# Minibinder design against Romeriopsis navalis RlpA

The target was the probable endolytic peptidoglycan transglycosylase RlpA from Romeriopsis navalis, or possibly one domain of it.

Target sequence: MPQLLGDQMAIQQGKQMLMSITPAVTSQFDQHPHRLIANWANHIRMVAGAAPLALAQAQKHMYKVIETSDVDRGTASWYGPYFHGRLTANGEIYNQYDLTAAHRTLPLGSFVQVTNRENGRSIVVRVNDRGPYYDEDSRIIDLSYKAAQILHGEDRGVMPIELVVLEARPAFPTTRPIAPQTVALNNTF

Starting minibinder: MDKERAREILRDLREKVGNHAILKLLGQVVQDEYHATSDPDAKAELYAIIMALLEAAEDPETFGEATVEIMDAHPRFGQKLFDALEALHARQ

Backbone model:
């Protein structure tokens, strides 16, 4: 299962780390790091006879998040290339290659799953900005450029989407907090 | 475009939603127009508009007035930008 360990990504089986990958390694490839780690995990899973993970499933494991019943449908747009390097509402620098989004009301730092309803592609993004403010009756989220590209919507300017709010995976109910939230846990992002 | 009305709207929107939101709105309008045209002169003009808006945003105190001047200087697209500001303002 894909996991995040500080600035590294890892593939784990239970509590055993099978491999770890640094930003220095992932920067050598054209693909986004999350897509890379999902592909590498799927090579191992195929050898073990396990079903492959979709990108959004791998991201939910890495972020240790699960779907809620909070679902919305509308239109997604994406930031123009000109905004790269400008501050977002939470004070981060907008990086068009990160998997981030703007939402009018969700708490900053929230994760959402976005599905392009035309092709069924899904991605998990982190809300780090406010908006959209244009065409508000229809547009419910502004995606980073990379997020829109992975959803195959960047050429059209807008796309019909389904948005699912994600929440932190619940702790196991067997005992009070034990170190199961350590980096070796099977909890996912 | 009525420049006095545009100043009033931009002043009110700055107070209610902030310059960051105004810039994002105007950028989206520019991007929509950029995708909608195949005219290279229109694309070049739209690029000049967004670059001017981004430069204007570096000074929050003058961004509103600079935006009015940019819209007035670009009548081909200025009305579309103004219409979007009015629509956002009407929701406030």
């Amino acid at each position: 299962m894909p996991q995040l360990l500080g600035d590294q990504m890892a593939i784990q089986q239970g509590k055993q780390m099978l491999m770890s990958i640094t930003p220095a390694v992932t920067s050598q490839f054209d693909q986004h790091p999350h897509r890379l780690i999902a592909n590498w995990a799927n090579h191992i899973r195929m050898v073990a006879g396990a079903a492959p993970l979709a990108l959004a499933q791998a991201q939910k494991h890495m972020y240790k998040v699960i779907e809620t019943s909070d679902v919305d449908r509308g239109t997604a747009s994406w930031y123009g290339p000109y905004f790269h390097g400008r501050l977002t509402a939470n004070g981060e620098i907008y990086n068009q290659y990160d998997l981030t989004a703007a939402h009018r009301t969700l708490p900053l730092g929230s994760f959402v799953q976005v599905t392009n309803r035309e092709n069924g592609r899904s991605i998990v993004v982190r809300v780090n900005d406010r908006g959209p403010y244009y065409d508000e009756d229809s547009r419910i989220i502004d995606l980073s450029y990379k997020a829109a590209q992975i959803l195959h919507g960047e050429d059209r300017g807008v796309m019909p989407i389904e948005l699912v709010v994600l929440e932190a995976r619940p702790a196991f109910p067997t005992t009070r907090p034990i170190a199961p939230q350590t980096v070796a846990l099977n909890n996912t992002f | 475009m009525d420049k006095e009305r545009a100043r009033e709207i931009l002043r009110d929107l700055r107070e209610k939603v902030g310059n960051h939101a105004i810039l994002k709105l105007l950028g989206q309008v520019v991007q929509d127009e950029y995708h909608a045209t195949s005219d290279p002169d229109a694309k070049a003009e739209l690029y000049a508009i967004i670059m001017a808006l981004l430069e204007a945003a570096e000074d929050p105190e003058t961004f509103g007035e600079a935006t009015v001047e940019i819209m007035d200087a670009h009548p081909r697209f200025g009305q579309k930008l103004f219409d979007a500001l009015e629509a956002l303002h009407a929701r406030q």

All structures here were modelled, and every effect on binding is a prediction drawn from them rather than a measurement.

## 1. Gln28Arg

Gln28, on the binder's second helix, lay against the target's Tyr134 and Arg139. For this binder, Gln28Arg was predicted to hinder binding severely. The mutant could not be placed reliably on the target. Arginine is longer than glutamine and positively charged, so it may have crowded the site and been repelled by Arg139. The starting design remained the best design so far.

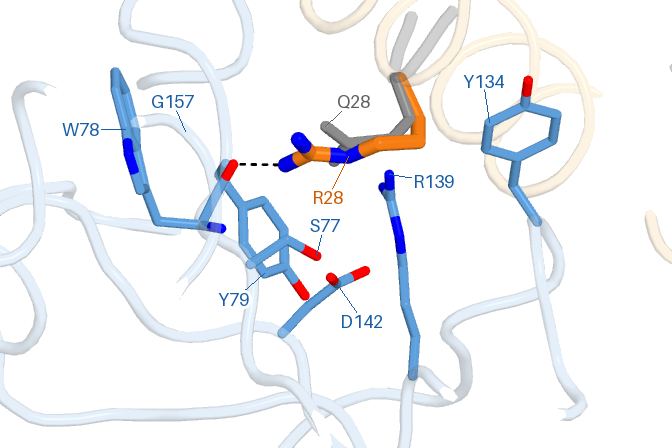
Gln28Arg near target Tyr134, Arg139 and Asp142, with the old side chain in gray, the new one in orange and target residues in blue. The close-ups each come from a single predicted structure, whose polar contacts are dashed; the description keeps to bonds found in a majority of the models.

## 2. Ala57Tyr

Ala57, on the binder's third helix, only grazed the target's Arg86. The Ala57Tyr mutant was computed to be affinity-lowering and was dropped. Its position on the target was uncertain, leaving no contacts to interpret. A space that held a methyl group may have been too small for an aromatic ring.

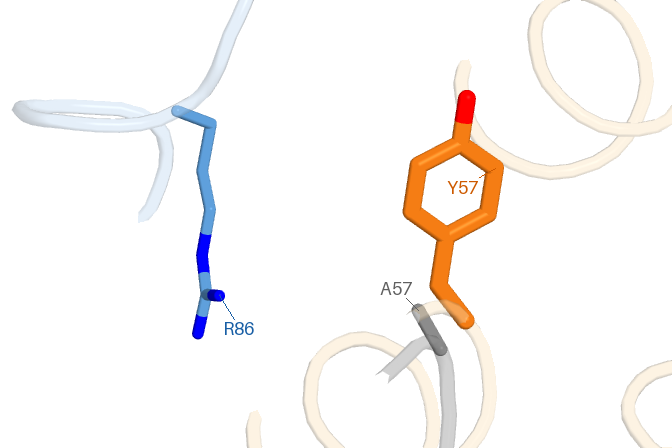
Ala57Tyr beside target Arg86.

## 3. Gln28Trp

This swap put tryptophan in place of the binder glutamine that touched target Tyr134 and Arg139. Built into the best design so far, Gln28Trp was predicted to loosen binding and was not kept. No dependable complex emerged. Tryptophan can stack with tyrosine or arginine, but its rigid bulk probably fitted poorly where a slim polar chain had been.

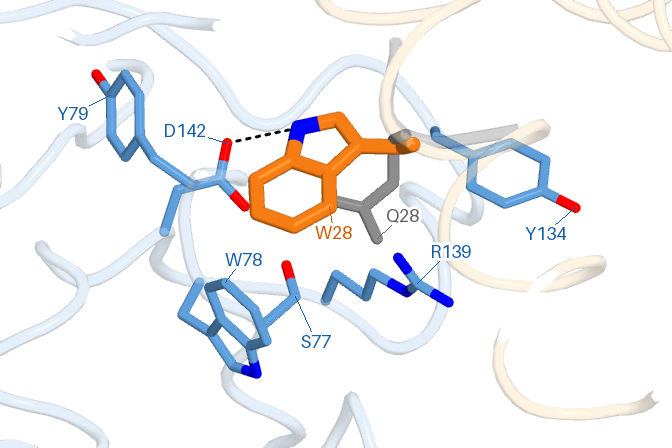
Gln28Trp with target Trp78, Tyr134, Arg139 and Asp142.

## 4. Arg91Glu

Arg91, on the binder's fifth helix, rested against target Glu136 and formed salt bridges with it and with Asp137. As a variant of the best design so far, Arg91Glu was expected to be a much weaker binder. The modelling did not settle on a binding mode. Reversing the charge presumably turned attraction to this acidic loop into repulsion, and the arginine stayed.

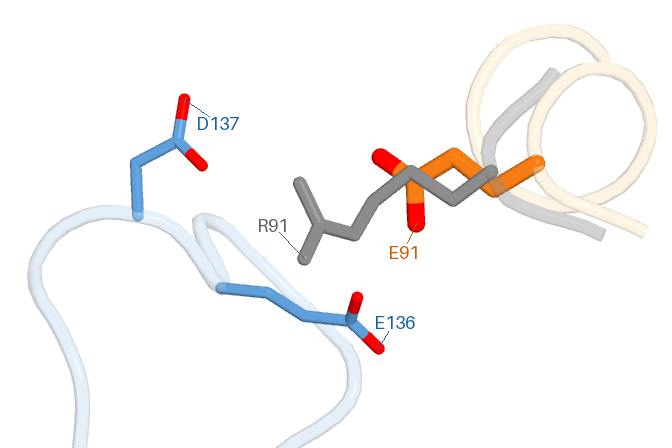
Arg91Glu opposite target Glu136 and Asp137.

## 5. Lys24Tyr

Lys24, on the binder's second helix, formed salt bridges with target Asp129 and Asp142. It also hydrogen-bonded to Tyr79 and the Arg130 backbone, and lay along Tyr79 and Phe83. Against the best design so far, Lys24Tyr lost heavily on predicted affinity and was discarded. It had no trustworthy bound structure. Lysine seems well suited here, with a flexible hydrocarbon stem for the rings and a positive tip for the aspartates, whereas tyrosine is wide and uncharged.

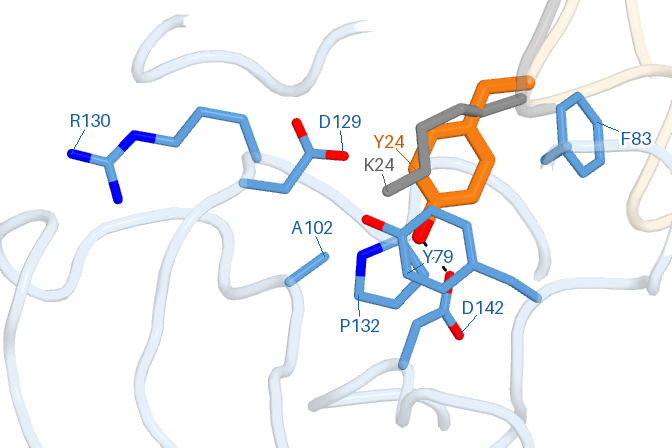
Lys24Tyr among target Tyr79, Phe83, Asp129, Arg130 and Asp142.

## 6. Ile50Gly

Ile50, on the binder's third helix, leaned on the target's Tyr82. For this binder, Ile50Gly was predicted to hinder binding, so it was set aside. The mutant's placement was unreliable. Glycine offers the ring no side chain and also tends to destabilize helices, and either could have mattered.

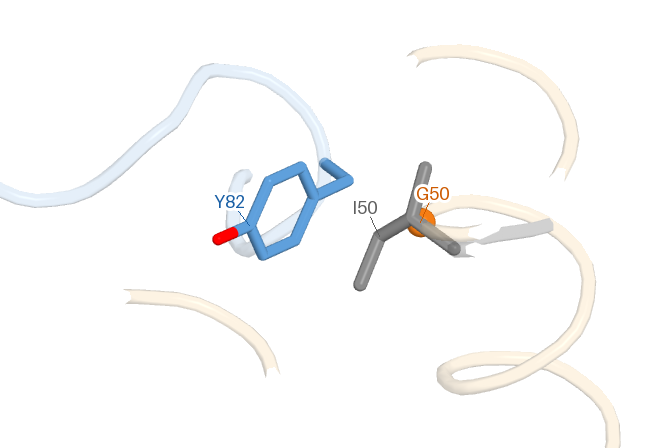
Ile50Gly next to target Tyr82.

## 7. Tyr47Met

Tyr47, also on the binder's third helix, had no consistent contact with the target. The Tyr47Met mutant was computed to be affinity-preserving. Methionine just brushed target Tyr82, apparently too lightly to matter, and the swap was not carried forward.

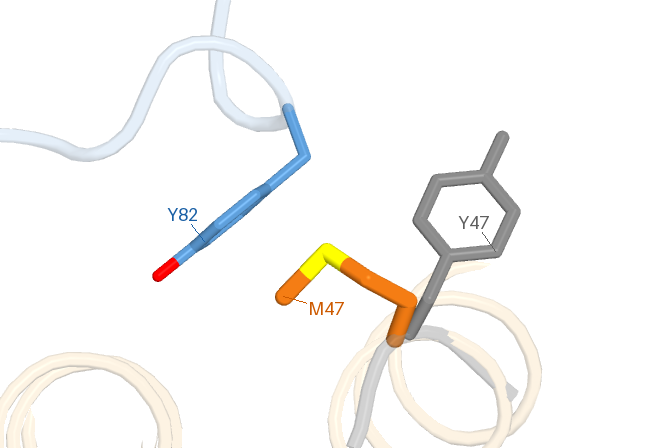
Tyr47Met near target Tyr82.

## 8. Ile50Gln

Here glutamine replaced the binder isoleucine that met target Tyr82. Introduced into the best design so far, Ile50Gln was predicted to loosen binding and was rejected. Again the complex was poorly defined. Glutamine is comfortable in helices, so this result and the glycine one together suggested that the position needed a nonpolar surface against the ring.

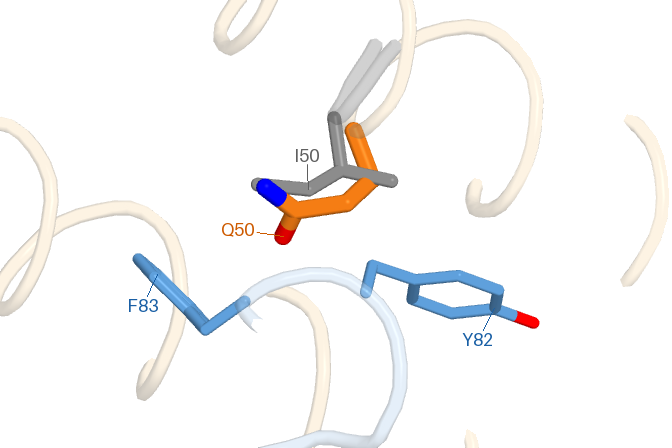
Ile50Gln with target Tyr82 and Phe83.

## 9. Leu54Gln

Leu54, a turn further along the same binder helix, touched target Tyr82 and Arg86. The Leu54Gln mutant was expected to be about as effective a binder as the best design so far. Glutamine stayed against Tyr82 and hydrogen-bonded to its backbone, while its own backbone bonded to Arg86. Elsewhere, binder His20 gained contact with target Phe83 and a hydrogen bond to the Leu87 backbone, and binder Gln28 bonded to target Ser77. These gains may only have offset the loss of nonpolar surface and the cost of taking polar groups out of water. Leucine was retained.

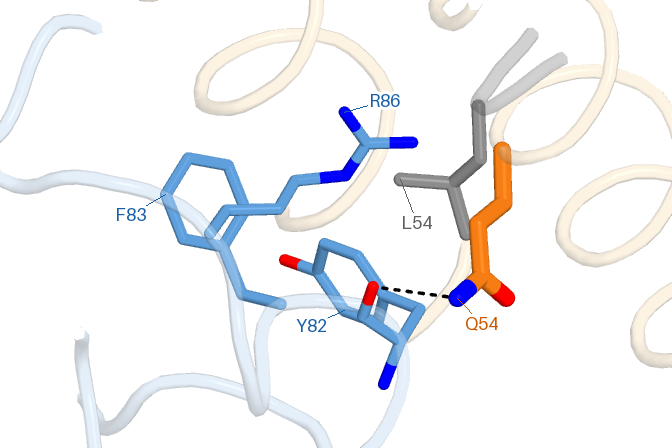
Leu54Gln with target Tyr82, Phe83 and Arg86.

## 10. His35Phe

His35, on the binder's second helix, sat against the target's Trp78. Against the best design so far, His35Phe won on predicted affinity. Phenylalanine kept the Trp78 contact and also reached target Asp155, Arg156 and Gly157. Its slightly larger, nonpolar ring probably filled the space between the tryptophan and that loop more completely. This mutant became the best design so far.

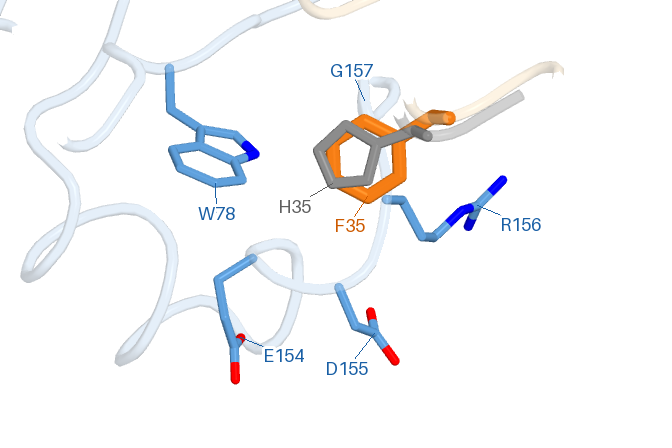
His35Phe with target Trp78, Asp155, Arg156 and Gly157.

## 11. Met51Leu

In the design now carrying Phe35, Met51 on the binder's third helix touched target Tyr82. For this binder, Met51Leu was predicted to be roughly binding-neutral. The shorter leucine made no lasting contact with the target, which suggested that the methionine's contact had contributed little. The swap was not adopted.

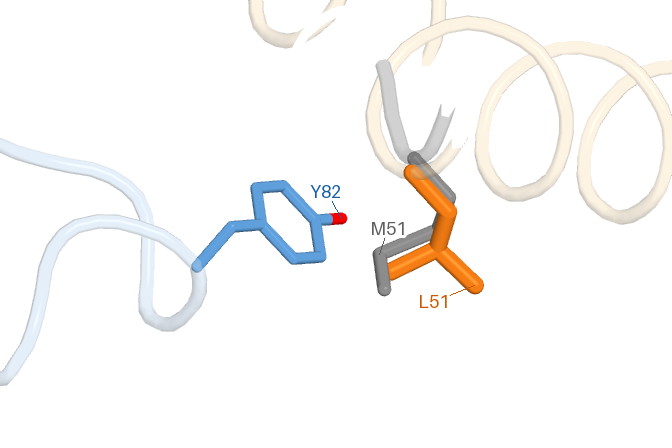
Met51Leu near target Tyr82.

## 12. Gln31Thr

Gln31, on the binder's second helix, hydrogen-bonded to the target backbone at Trp78 and Gly80. The Gln31Thr mutant was computed to be strongly affinity-lowering and was dropped. Threonine only skimmed target Tyr79 and Gly80, and binder Lys24 lost its salt bridge with target Asp142. Although polar, threonine was probably too short to reach the backbone groups, and its branched shape is less favorable in a helix.

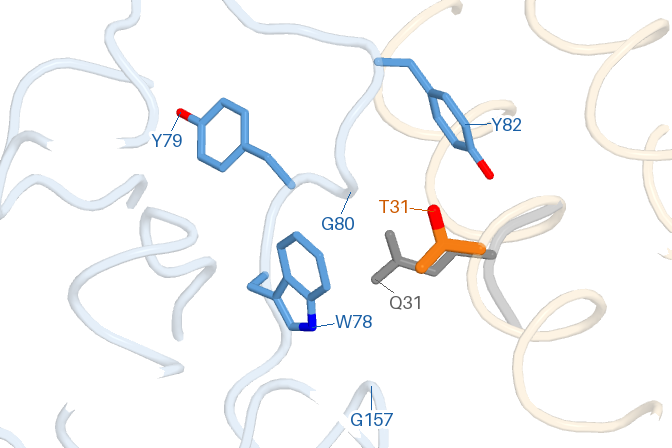
Gln31Thr with target Trp78, Tyr79 and Gly80.

## 13. Phe35Asn

The binder's Phe35 nestled against target Trp78, Asp155, Arg156 and Gly157. Placed in the best design so far, Phe35Asn was predicted to loosen binding sharply and was not kept. No convincing arrangement on the target was found. A small polar amide likely could not cover the surface that the ring had.

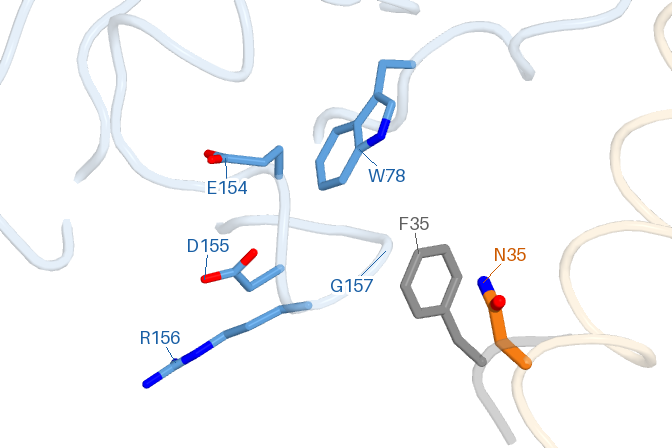
Phe35Asn with target Trp78, Asp155, Arg156 and Gly157.

## 14. Phe35Ala

This swap cut the same binder ring, lying between target Trp78 and the loop from Asp155 to Gly157, down to a methyl group. As a variant of the best design so far, Phe35Ala was expected to be a far weaker binder. Alanine held no stable target contact, and binder Leu88 also parted from target Tyr133. Being nonpolar and good for a helix was evidently not enough without the size to fill the site. Phenylalanine stayed.

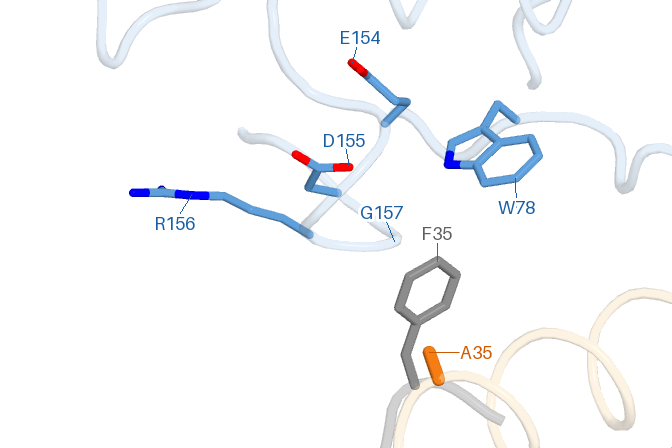
Phe35Ala with target Trp78, Asp155, Arg156 and Gly157.

## 15. Ala21Lys

Ala21, early in the binder's second helix, touched the target's Tyr133. Against the best design so far, Ala21Lys lost on predicted affinity and was discarded. Lysine still met Tyr133 but found no charged partner, and binder Leu88 lost its contact with that tyrosine. The longer side chain may have disturbed the close fit around the ring.

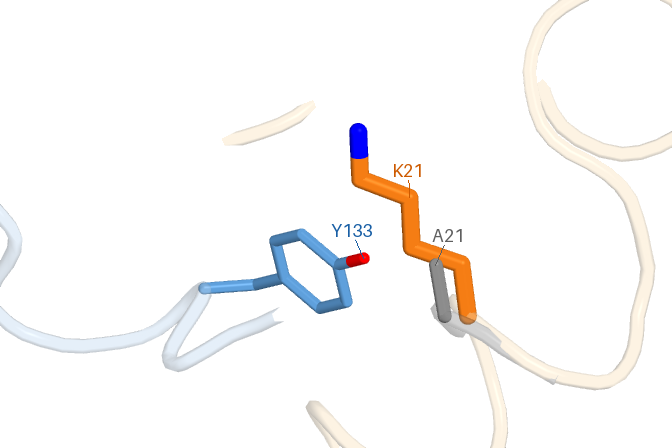
Ala21Lys beside target Tyr133.

## 16. Gln28Glu

In the best design so far, binder Gln28 lay against target Tyr134 and hydrogen-bonded to its backbone and to Asp142. For this binder, Gln28Glu was predicted to help binding. Glutamate nestled against target Pro132 and Tyr134 and hydrogen-bonded to the backbone of Tyr133 and Tyr134. The backbone of binder Gly27 also gained a hydrogen bond to target Tyr82.

There were apparent costs. Glu28 sat close to the like-charged Asp142, and binder Lys24 lost its salt bridge with target Asp129 and its hydrogen bonds to Tyr79 and the Arg130 backbone. The contacts therefore explained the gain only in part. Unlike arginine or tryptophan, glutamate keeps glutamine's size, and its carboxylate is a good acceptor for backbone NH groups, which may have outweighed the losses. The swap was carried forward alongside Phe35.

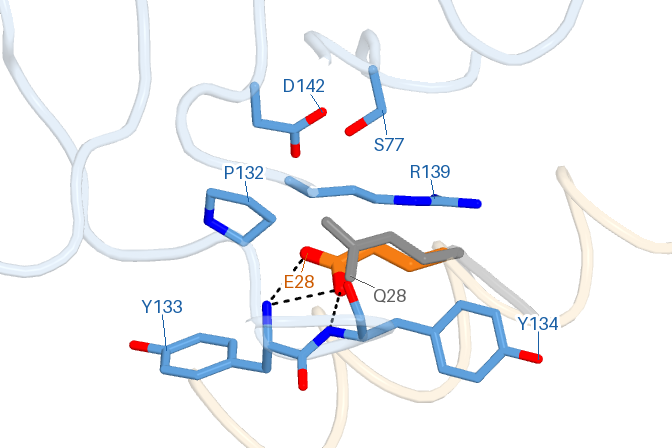
Gln28Glu with target Pro132, Tyr133, Tyr134, Arg139 and Asp142.

## 17. Gln31His

With Glu28 and Phe35 in place, binder Gln31 touched target Trp78 and hydrogen-bonded to the backbone of Trp78 and Gly80. The Gln31His mutant was computed to be affinity-enhancing. Histidine kept the Trp78 backbone bond, gave up the one to Gly80, and added bonds to target Ser77 and the Gly157 backbone. Its ring rested on Trp78 and Gly157. It seemed to combine the polar reach that threonine lacked with a flat face for packing. This mutant became the best design so far.

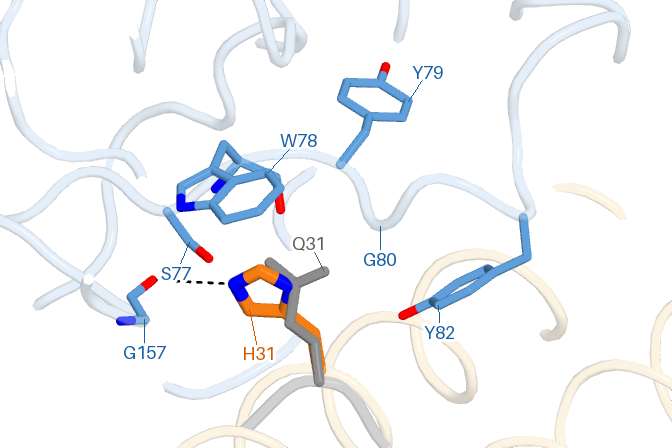
Gln31His with target Ser77, Trp78, Gly80 and Gly157.

## 18. Leu25Gln

Leu25, on the binder's second helix, lay against target Tyr133 and Tyr134. Built into the best design so far, Leu25Gln was predicted to loosen binding and was rejected. Glutamine still touched both tyrosines and added a hydrogen bond to the Tyr133 backbone, while binder His20 lost contact with target Thr88. The new bond probably did not repay the cost of placing a polar amide against aromatic rings.

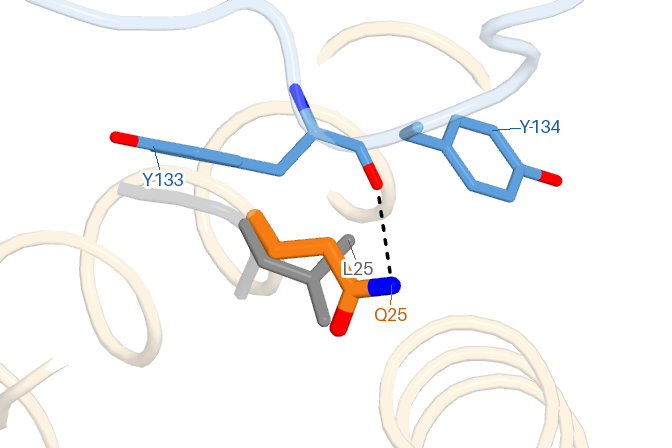
Leu25Gln against target Tyr133 and Tyr134.

## The final design

The best design overall was mutant 17, carrying Gln28Glu + Gln31His + His35Phe. It was predicted to bind far better than the starting design, and its interface was modelled with confidence.

Final sequence: MDKERAREILRDLREKVGNHAILKLLGEVVHDEYFATSDPDAKAELYAIIMALLEAAEDPETFGEATVEIMDAHPRFGQKLFDALEALHARQ

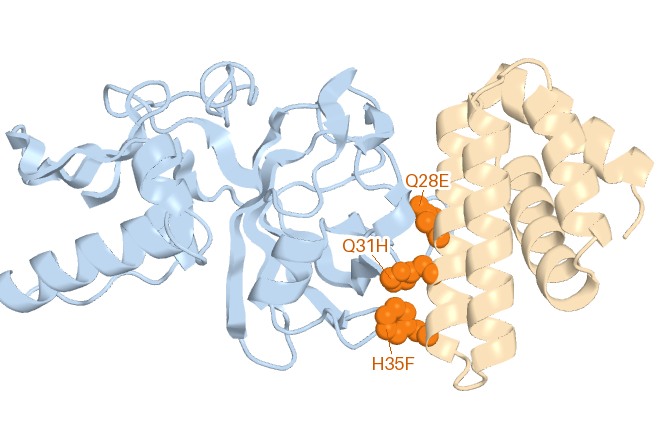
The whole final complex, with the target in pale blue, the binder in pale orange and the side chains that differ from the start as orange spheres.

## What this target wants from a binder

The predictions favored an interface carried mainly by one face of the binder's second helix. Position 35 did best with a large nonpolar ring between target Trp78 and the loop from Asp155 to Gly157. Position 31 favored histidine, able both to pack on Trp78 and to hydrogen-bond nearby. Position 28 favored glutamate, a medium-sized acceptor for the target backbone at Tyr133 and Tyr134.

Around these, the models favored nonpolar side chains against the target's tyrosines: a small Ala21 at Tyr133, Leu25 at Tyr133 and Tyr134, and Ile50 at Tyr82. They also favored positive charges facing acidic residues, with binder Lys24 at target Asp142 and binder Arg91 at target Glu136 and Asp137. Binder Asp32 paired with target Arg139, though it was never varied. Binder positions 47, 51 and 54 each tolerated the one swap tried.

The predictions argued against small side chains at binder positions 31 and 35, bulky ones at 21, 28 and 57, and removing the positive charge at 24 or reversing it at 91. They also disfavored giving up nonpolar packing at 25 or 50, even when, as at 25, a hydrogen bond came in exchange.